Tuning a minibinder against a bacterial transcriptional activator domain

Our target was a protein from Gammaproteobacteria that contains a bacterial transcriptional activator domain, and the sequence may cover just one domain of it. The site was a mostly helical surface, with aromatic and aliphatic side chains set among charged ones.

The target sequence: MAMQFLCSAHRQQLKRSKVVAENRWDEWMEAGREAFAQRDWQSALKYLGCSFELSEMLLSNEDLPSLSNIDRYMVSGHFLAECFARCHENCLQRHCLLAVHHHLLKLLRSPQGLGLSLQRNVEISLQMLARHYEAAGEEETLHACYQETTRLLKHRCH

The starting binder, 91 residues long: MVFKSERAKKIAKKAPKLGIEILKDDEKARKIFEEYLNAGSDEEARRAMRKVNQNSEIGIKRLLAFIVVTDNEDLSDEELHEKIKEEIDKI

Backbone model:
Amino acid sequence: MAMQFLCSAHRQQLKRSKVVAENRWDEWMEAGREAFAQRDWQSALKYLGCSFELSEMLLSNEDLPSLSNIDRYMVSGHFLAECFARCHENCLQRHCLLAVHHHLLKLLRSPQGLGLSLQRNVEISLQMLARHYEAAGEEETLHACYQETTRLLKHRCH
Amino acid sequence: MVFKSERAKKIAKKAPKLGIEILKDDEKARKIFEEYLNAGSDEEARRAMRKVNQNSEIGIKRLLAFIVVTDNEDLSDEELHEKIKEEIDKI
């Protein structure tokens, strides 16, 4: 399920200028960090949600995905997940963590990902999922995630 | 980095300072965190933070340091150092 923080008109505007979109991402991350530091979880969630959605758009609109946009996507997505945790929204936190991890696995399976070294990115997203699943006592689900991820990484290395 | 409140400013300085101590053997991470701390203008700070955010390993470790400091404002630097190390070592 895609979370929506940006309206359709705003999404179209940001798609037309990569420089404007990258600067907007930085501004929203800055505002989100400020709100988070003040424990204003609702404001942090709004700004970081906008950053996360924007980074997903930047990544999806590239003919060849860039490591910088993958990194923006990961940083904003994991920051957003921490906001959901502090709002006691465990399902939304899990959704963010899964969205990031599965997007990286999709890239790993795709022709566009062939020129990228994604192993470390995938490992980090899996460790962030493990933090969540271990805290929730869901070791069987975590084990399944490790098996799926290991299989895909092994297949790619062949 | 531009922060409006004194609380946010304190956190913005403390988290990367403690992160440097934990990541001292990662020269790339250490240099970026030092660039952020030593920034003489908001533009320099934003430029350094952009480097952090364009590297998931550094960016996520910085995030973990930031959230530990934000969550535990009553703890000593030694206690915060231990908690940050615990989180970063999982990555």

All structures and outcomes here were computed, and real binding may differ. Each design was made from the best so far, the incumbent, and compared with it.

We begin with T70R, in binder helix 4, where threonine lay against target F36 and hydrogen-bonded to R39 through the backbone. With this replacement, the target was predicted to find the binder an essentially unchanged partner. Arginine bonded to the backbone of target F36 and A37, but nearby R39 and a lost bond from binder R7 may have offset that. Threonine stayed.

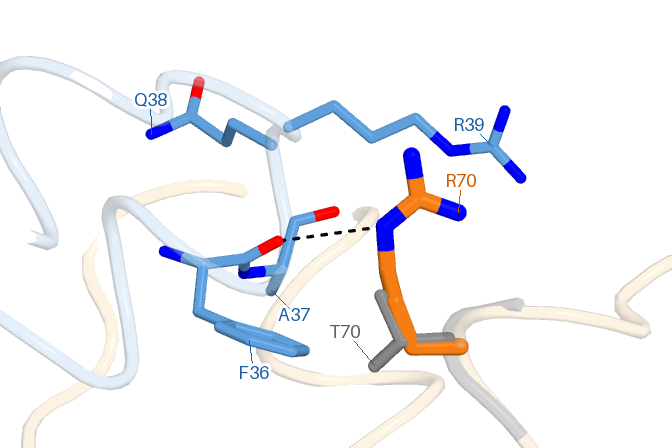
T70R by target F36, A37 and R39, with the old side chain gray, the new one orange and target residues blue. Throughout, dashed lines are the polar contacts of just the one model drawn; only those that persist from model to model count as bonds in the text.

I91Y changed the binder's C-terminal residue, which made a backbone hydrogen bond to target R120. The variant was expected to bind less strongly. Tyrosine kept that bond and reached target Q127 and M128, so the contacts did not explain the loss.

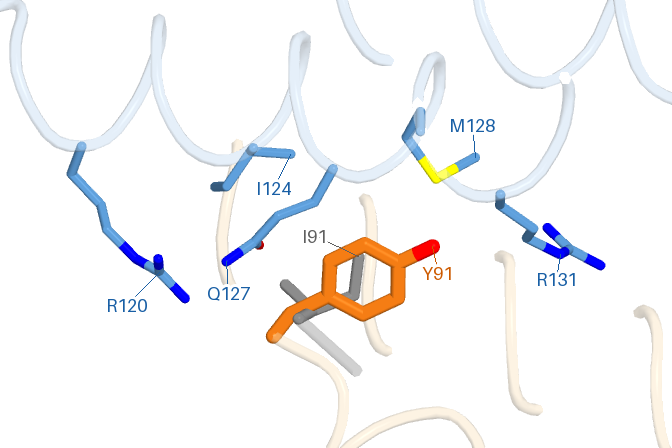
I91Y by target R120, Q127 and M128.

In binder helix 3, R50P replaced an arginine that hydrogen-bonded to target N23 and formed a salt bridge with D26. The binder with R50P underperformed the incumbent in the prediction. Proline only grazed D26, and giving up those polar links was the likely cost.

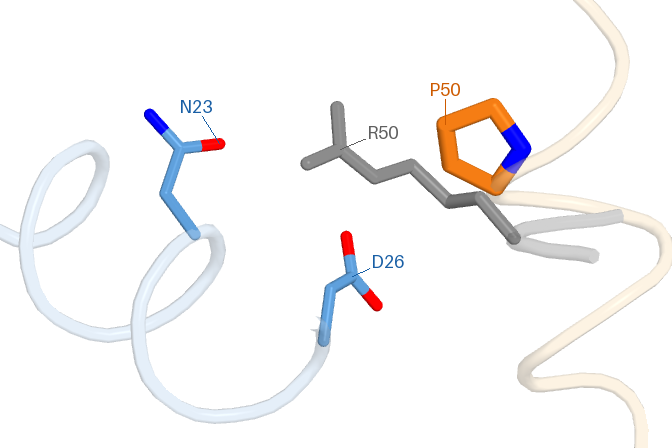
R50P by target N23 and D26.

K4L lay in the binder's N-terminal loop, where lysine made a backbone hydrogen bond to target E34. Its computed affinity trailed the incumbent's. Leucine merely brushed target Q38, the bond disappeared, and binder F3 left target R33, suggesting that the loop had loosened.

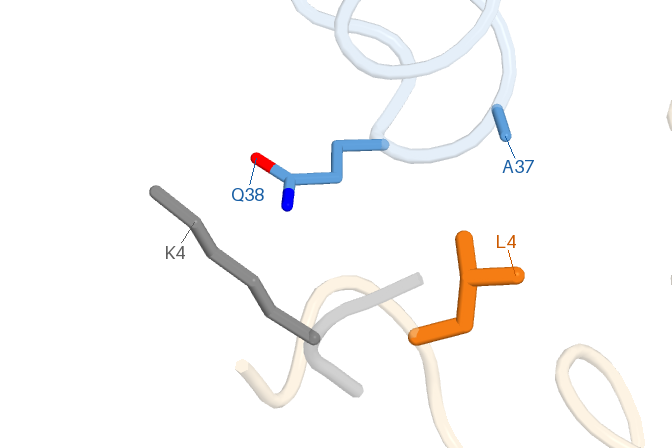
K4L by target A37 and Q38, with the old binder laid onto the new pose.

N53L, in helix 3, replaced an asparagine resting on target W25. The modelled target found this a far looser partner. No reliable binding arrangement emerged, so we can only guess that the spot suited a compact, polar side chain.

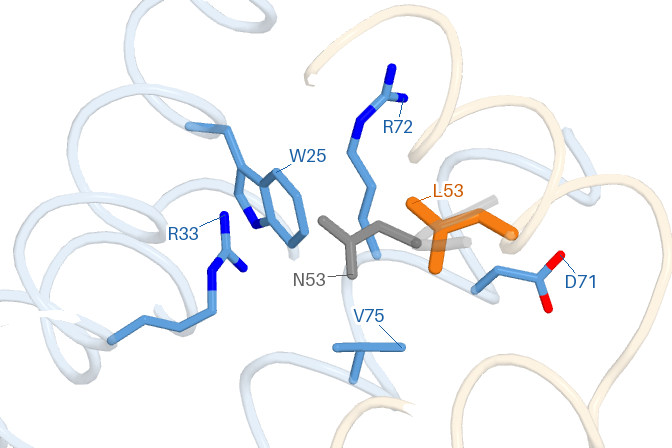
N53L by target W25, R33 and R72, with the variant laid onto the earlier pose.

G59I added a side chain in helix 4, where glycine had scarcely reached target V75. This variant was predicted to bind much less strongly. Isoleucine pressed on target D71 and V75, while binder R50 lost its salt bridge and S56 its backbone bond. The bulk probably wedged the surfaces apart.

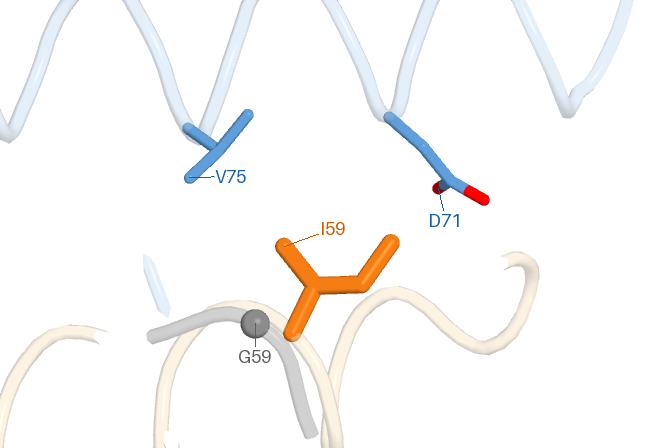
G59I by target D71 and V75.

D71T changed the binder's own D71, a helix 4 residue salt-bridged to target R86. In the calculation, this binder fell far short of the incumbent. It could not be placed with confidence, plausibly because neutral threonine could not supply that charge pair.

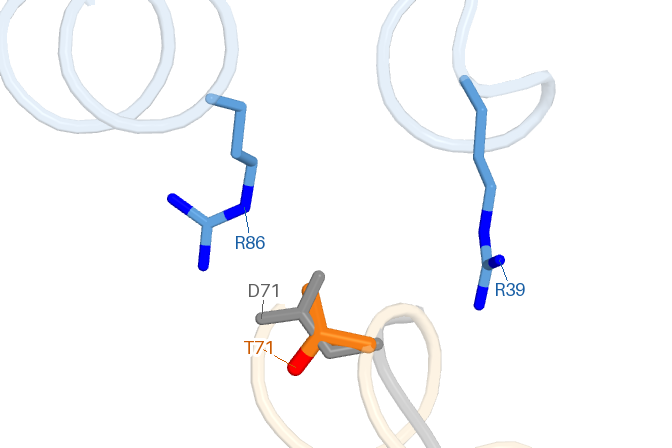
Binder D71T by target R39 and R86, with the variant laid onto the earlier pose.

R50V returned to the arginine that held target N23 and D26. The predicted affinity lay far below the incumbent's. Valine made no lasting contact, and the binder shifted. Like proline, it offered neither the reach nor the charge that D26 seemed to favor.

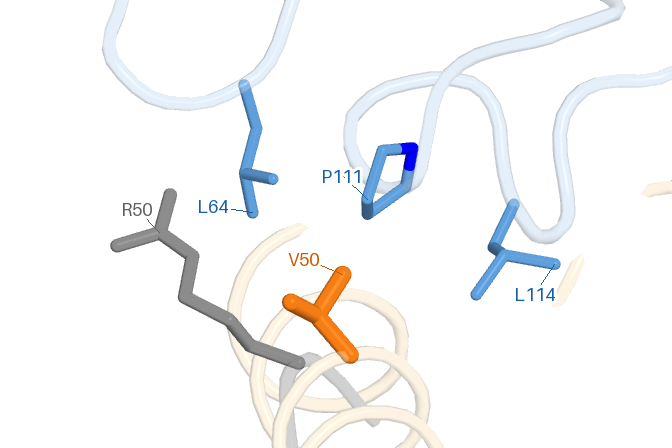
R50V with target L64, P111 and L114, the old binder laid onto the new pose.

L64Y enlarged a binder leucine in helix 4 that just skimmed target M128 and R131. The target was expected to hold this partner about as tightly as before. Tyrosine hydrogen-bonded to target E82 and lay against M128, apparently finding room but no net benefit. Leucine stayed.

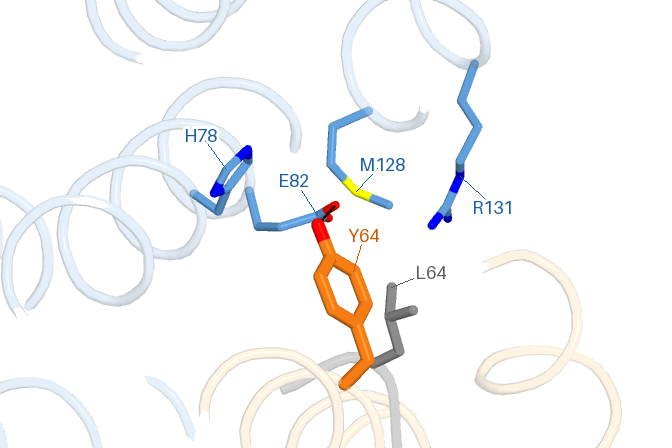
Binder L64Y by target E82, M128 and R131.

F66V removed a helix 4 ring that nestled among target R33, F36, A37 and F79. The variant was computed to bind far more weakly. Valine found no stable contact, the binder moved, and neighboring I67 left target F36. The ring had probably anchored this hydrophobic patch.

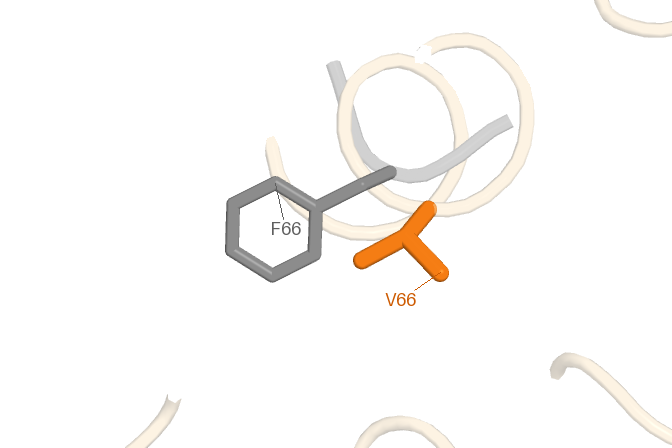
F66V, with the old binder laid onto the new pose and no target residue near enough to draw.

I91W revisited the terminal isoleucine and its backbone bond to target R120. The binder with I91W was predicted to underperform the incumbent badly. Tryptophan lay on target I124 and Q127, but the bond was gone. Together with tyrosine, it suggested that large rings fit poorly here.

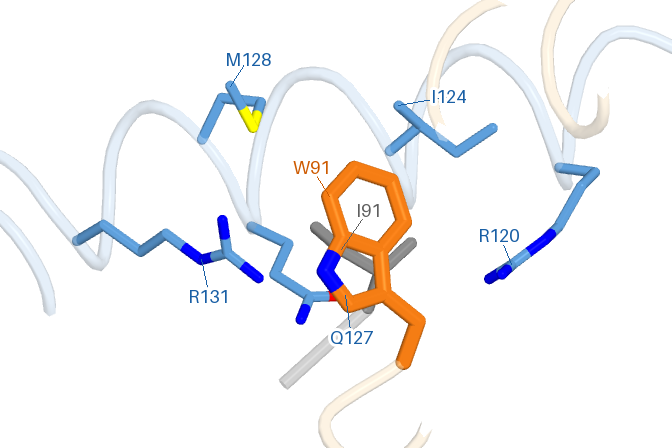
I91W by target R120, I124 and Q127.

S56A, in helix 4, replaced a serine that hydrogen-bonded to target D71 and N121 and touched M74. Its modelled affinity exceeded the incumbent's. Alanine sat against target D71 and M74, and binder I91 gained contact with target I124. Alanine favors helices and is easier to bury than a hydroxyl, which may have outweighed the lost bonds. This became the incumbent.

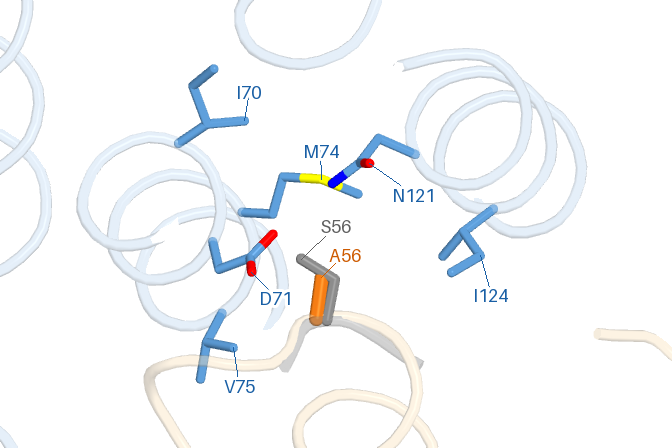
S56A by target D71, M74 and N121.

Q54N shortened a helix 3 glutamine that, in the new incumbent, leaned on target S68 and R72. The target was predicted to find this a tighter partner. Asparagine stayed against S68 and hydrogen-bonded to R72, its shorter reach presumably placing the amide better. This design took over, carrying both S56A and Q54N.

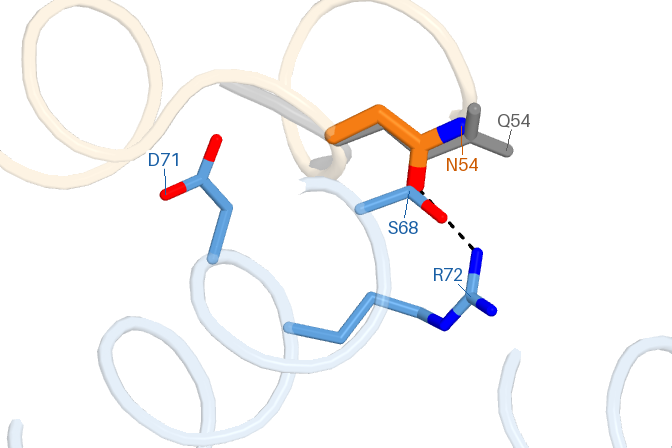
Q54N by target S68 and R72.

T70D put an acid in place of the threonine, which now touched target F36 and A37 while keeping its backbone bond to R39. The variant was expected to bind less strongly. Aspartate formed salt bridges with target R39 and R86, but the binder shifted, and its F3 and K4 let go of target E34. The new pairs apparently did not repay that disruption.

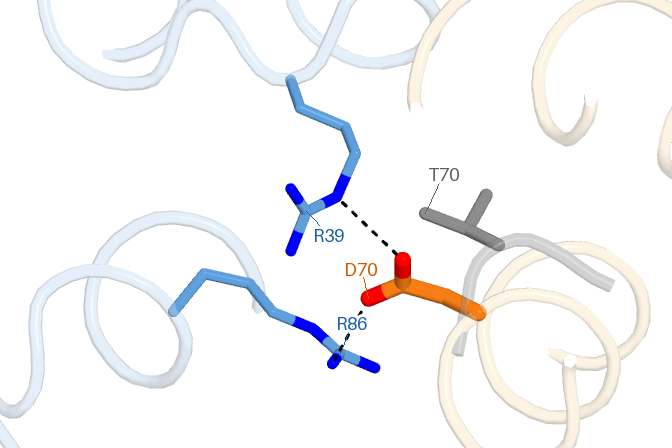
T70D by target R39 and R86, with the old binder laid onto the new pose.

F66W enlarged the ring lying among target R33, F36, A37 and F79. This binder ranked behind the incumbent in predicted binding. Tryptophan kept only R33 and F36, and binder R46 lost its salt bridge to target E30. With valine seemingly too small, tryptophan looked too large.

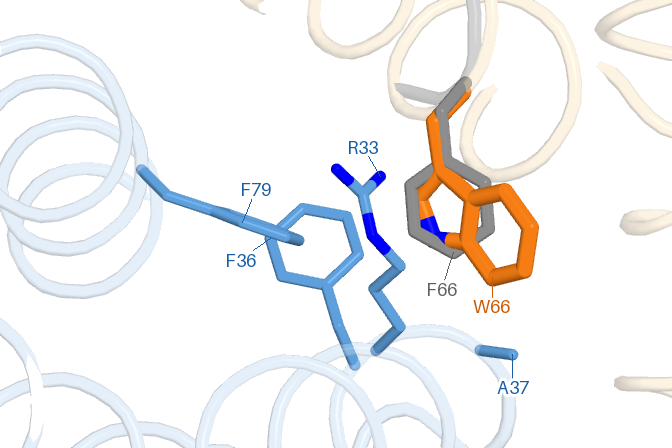
F66W by target R33, F36, A37 and F79.

I67F changed the neighboring isoleucine, which contacted target F36 and E82. The computed affinity roughly equalled the incumbent's. Phenylalanine also reached target F79, but binder L63 left target H78 and T70 left A37, so packing seemed redistributed more than improved. Isoleucine stayed.

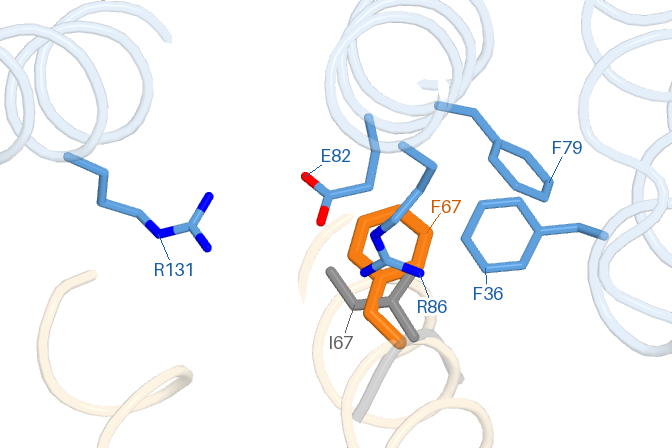
I67F by target F36, F79 and E82.

K4V again replaced the loop lysine whose backbone bonded to target E34. The modelled target found it a much looser partner. Valine hardly met E34, and binder F3 and S5 lost their hold on that residue too, as though the loop had peeled away.

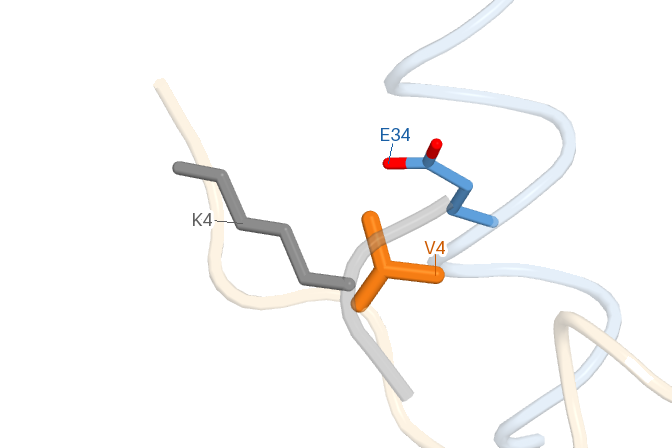
K4V by target E34.

K4N put a neutral, polar residue in place of that same lysine beside target E34. The variant was predicted to bind less strongly. Asparagine only glanced off target Q38, and binder K4 and S5 both lost their backbone bonds to E34. Every replacement here removed a positive charge near an acidic surface, a possible common cause, though lysine itself had shown no salt bridge.

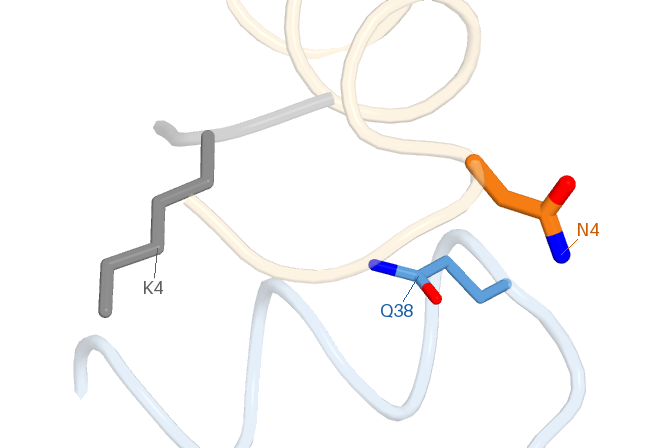
K4N by target Q38, with the old binder laid onto the new pose.

The best design overall carried S56A and Q54N. It was predicted to bind far better than the start, with a confidently modelled interface.

Its sequence: MVFKSERAKKIAKKAPKLGIEILKDDEKARKIFEEYLNAGSDEEARRAMRKVNNNAEIGIKRLLAFIVVTDNEDLSDEELHEKIKEEIDKI

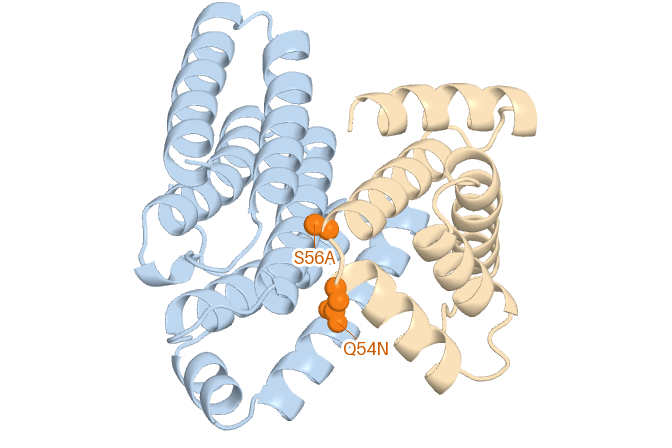
The final complex, target pale blue and binder pale orange, with side chains that differ from the start as orange spheres.

So what did this target want from a binder? The predictions favored a hydrophobic core on helix 4, with phenylalanine at binder position 66 against target F36 and F79, flanked by I60, L63 and I67, which between them covered target F36, H78, F79, I124 and M128. Around that core they favored matched charges: binder R50 for target D26, binder D71 for target R86, and lysine in the loop at position 4. Near target D71, R72 and V75, small binder residues did best: glycine at 59, alanine at 56 and asparagine at 54, along with the asparagine at 53 against target W25.

Aromatic rings at binder positions 64 and 67 and arginine at 70 were tolerated without predicted gain. The predictions argued against resizing the ring at 66, removing those charges, and introducing bulk at 59, leucine at 53, large rings at 91 or an acid at 70. New contacts alone were a poor guide, since they often came at the expense of others.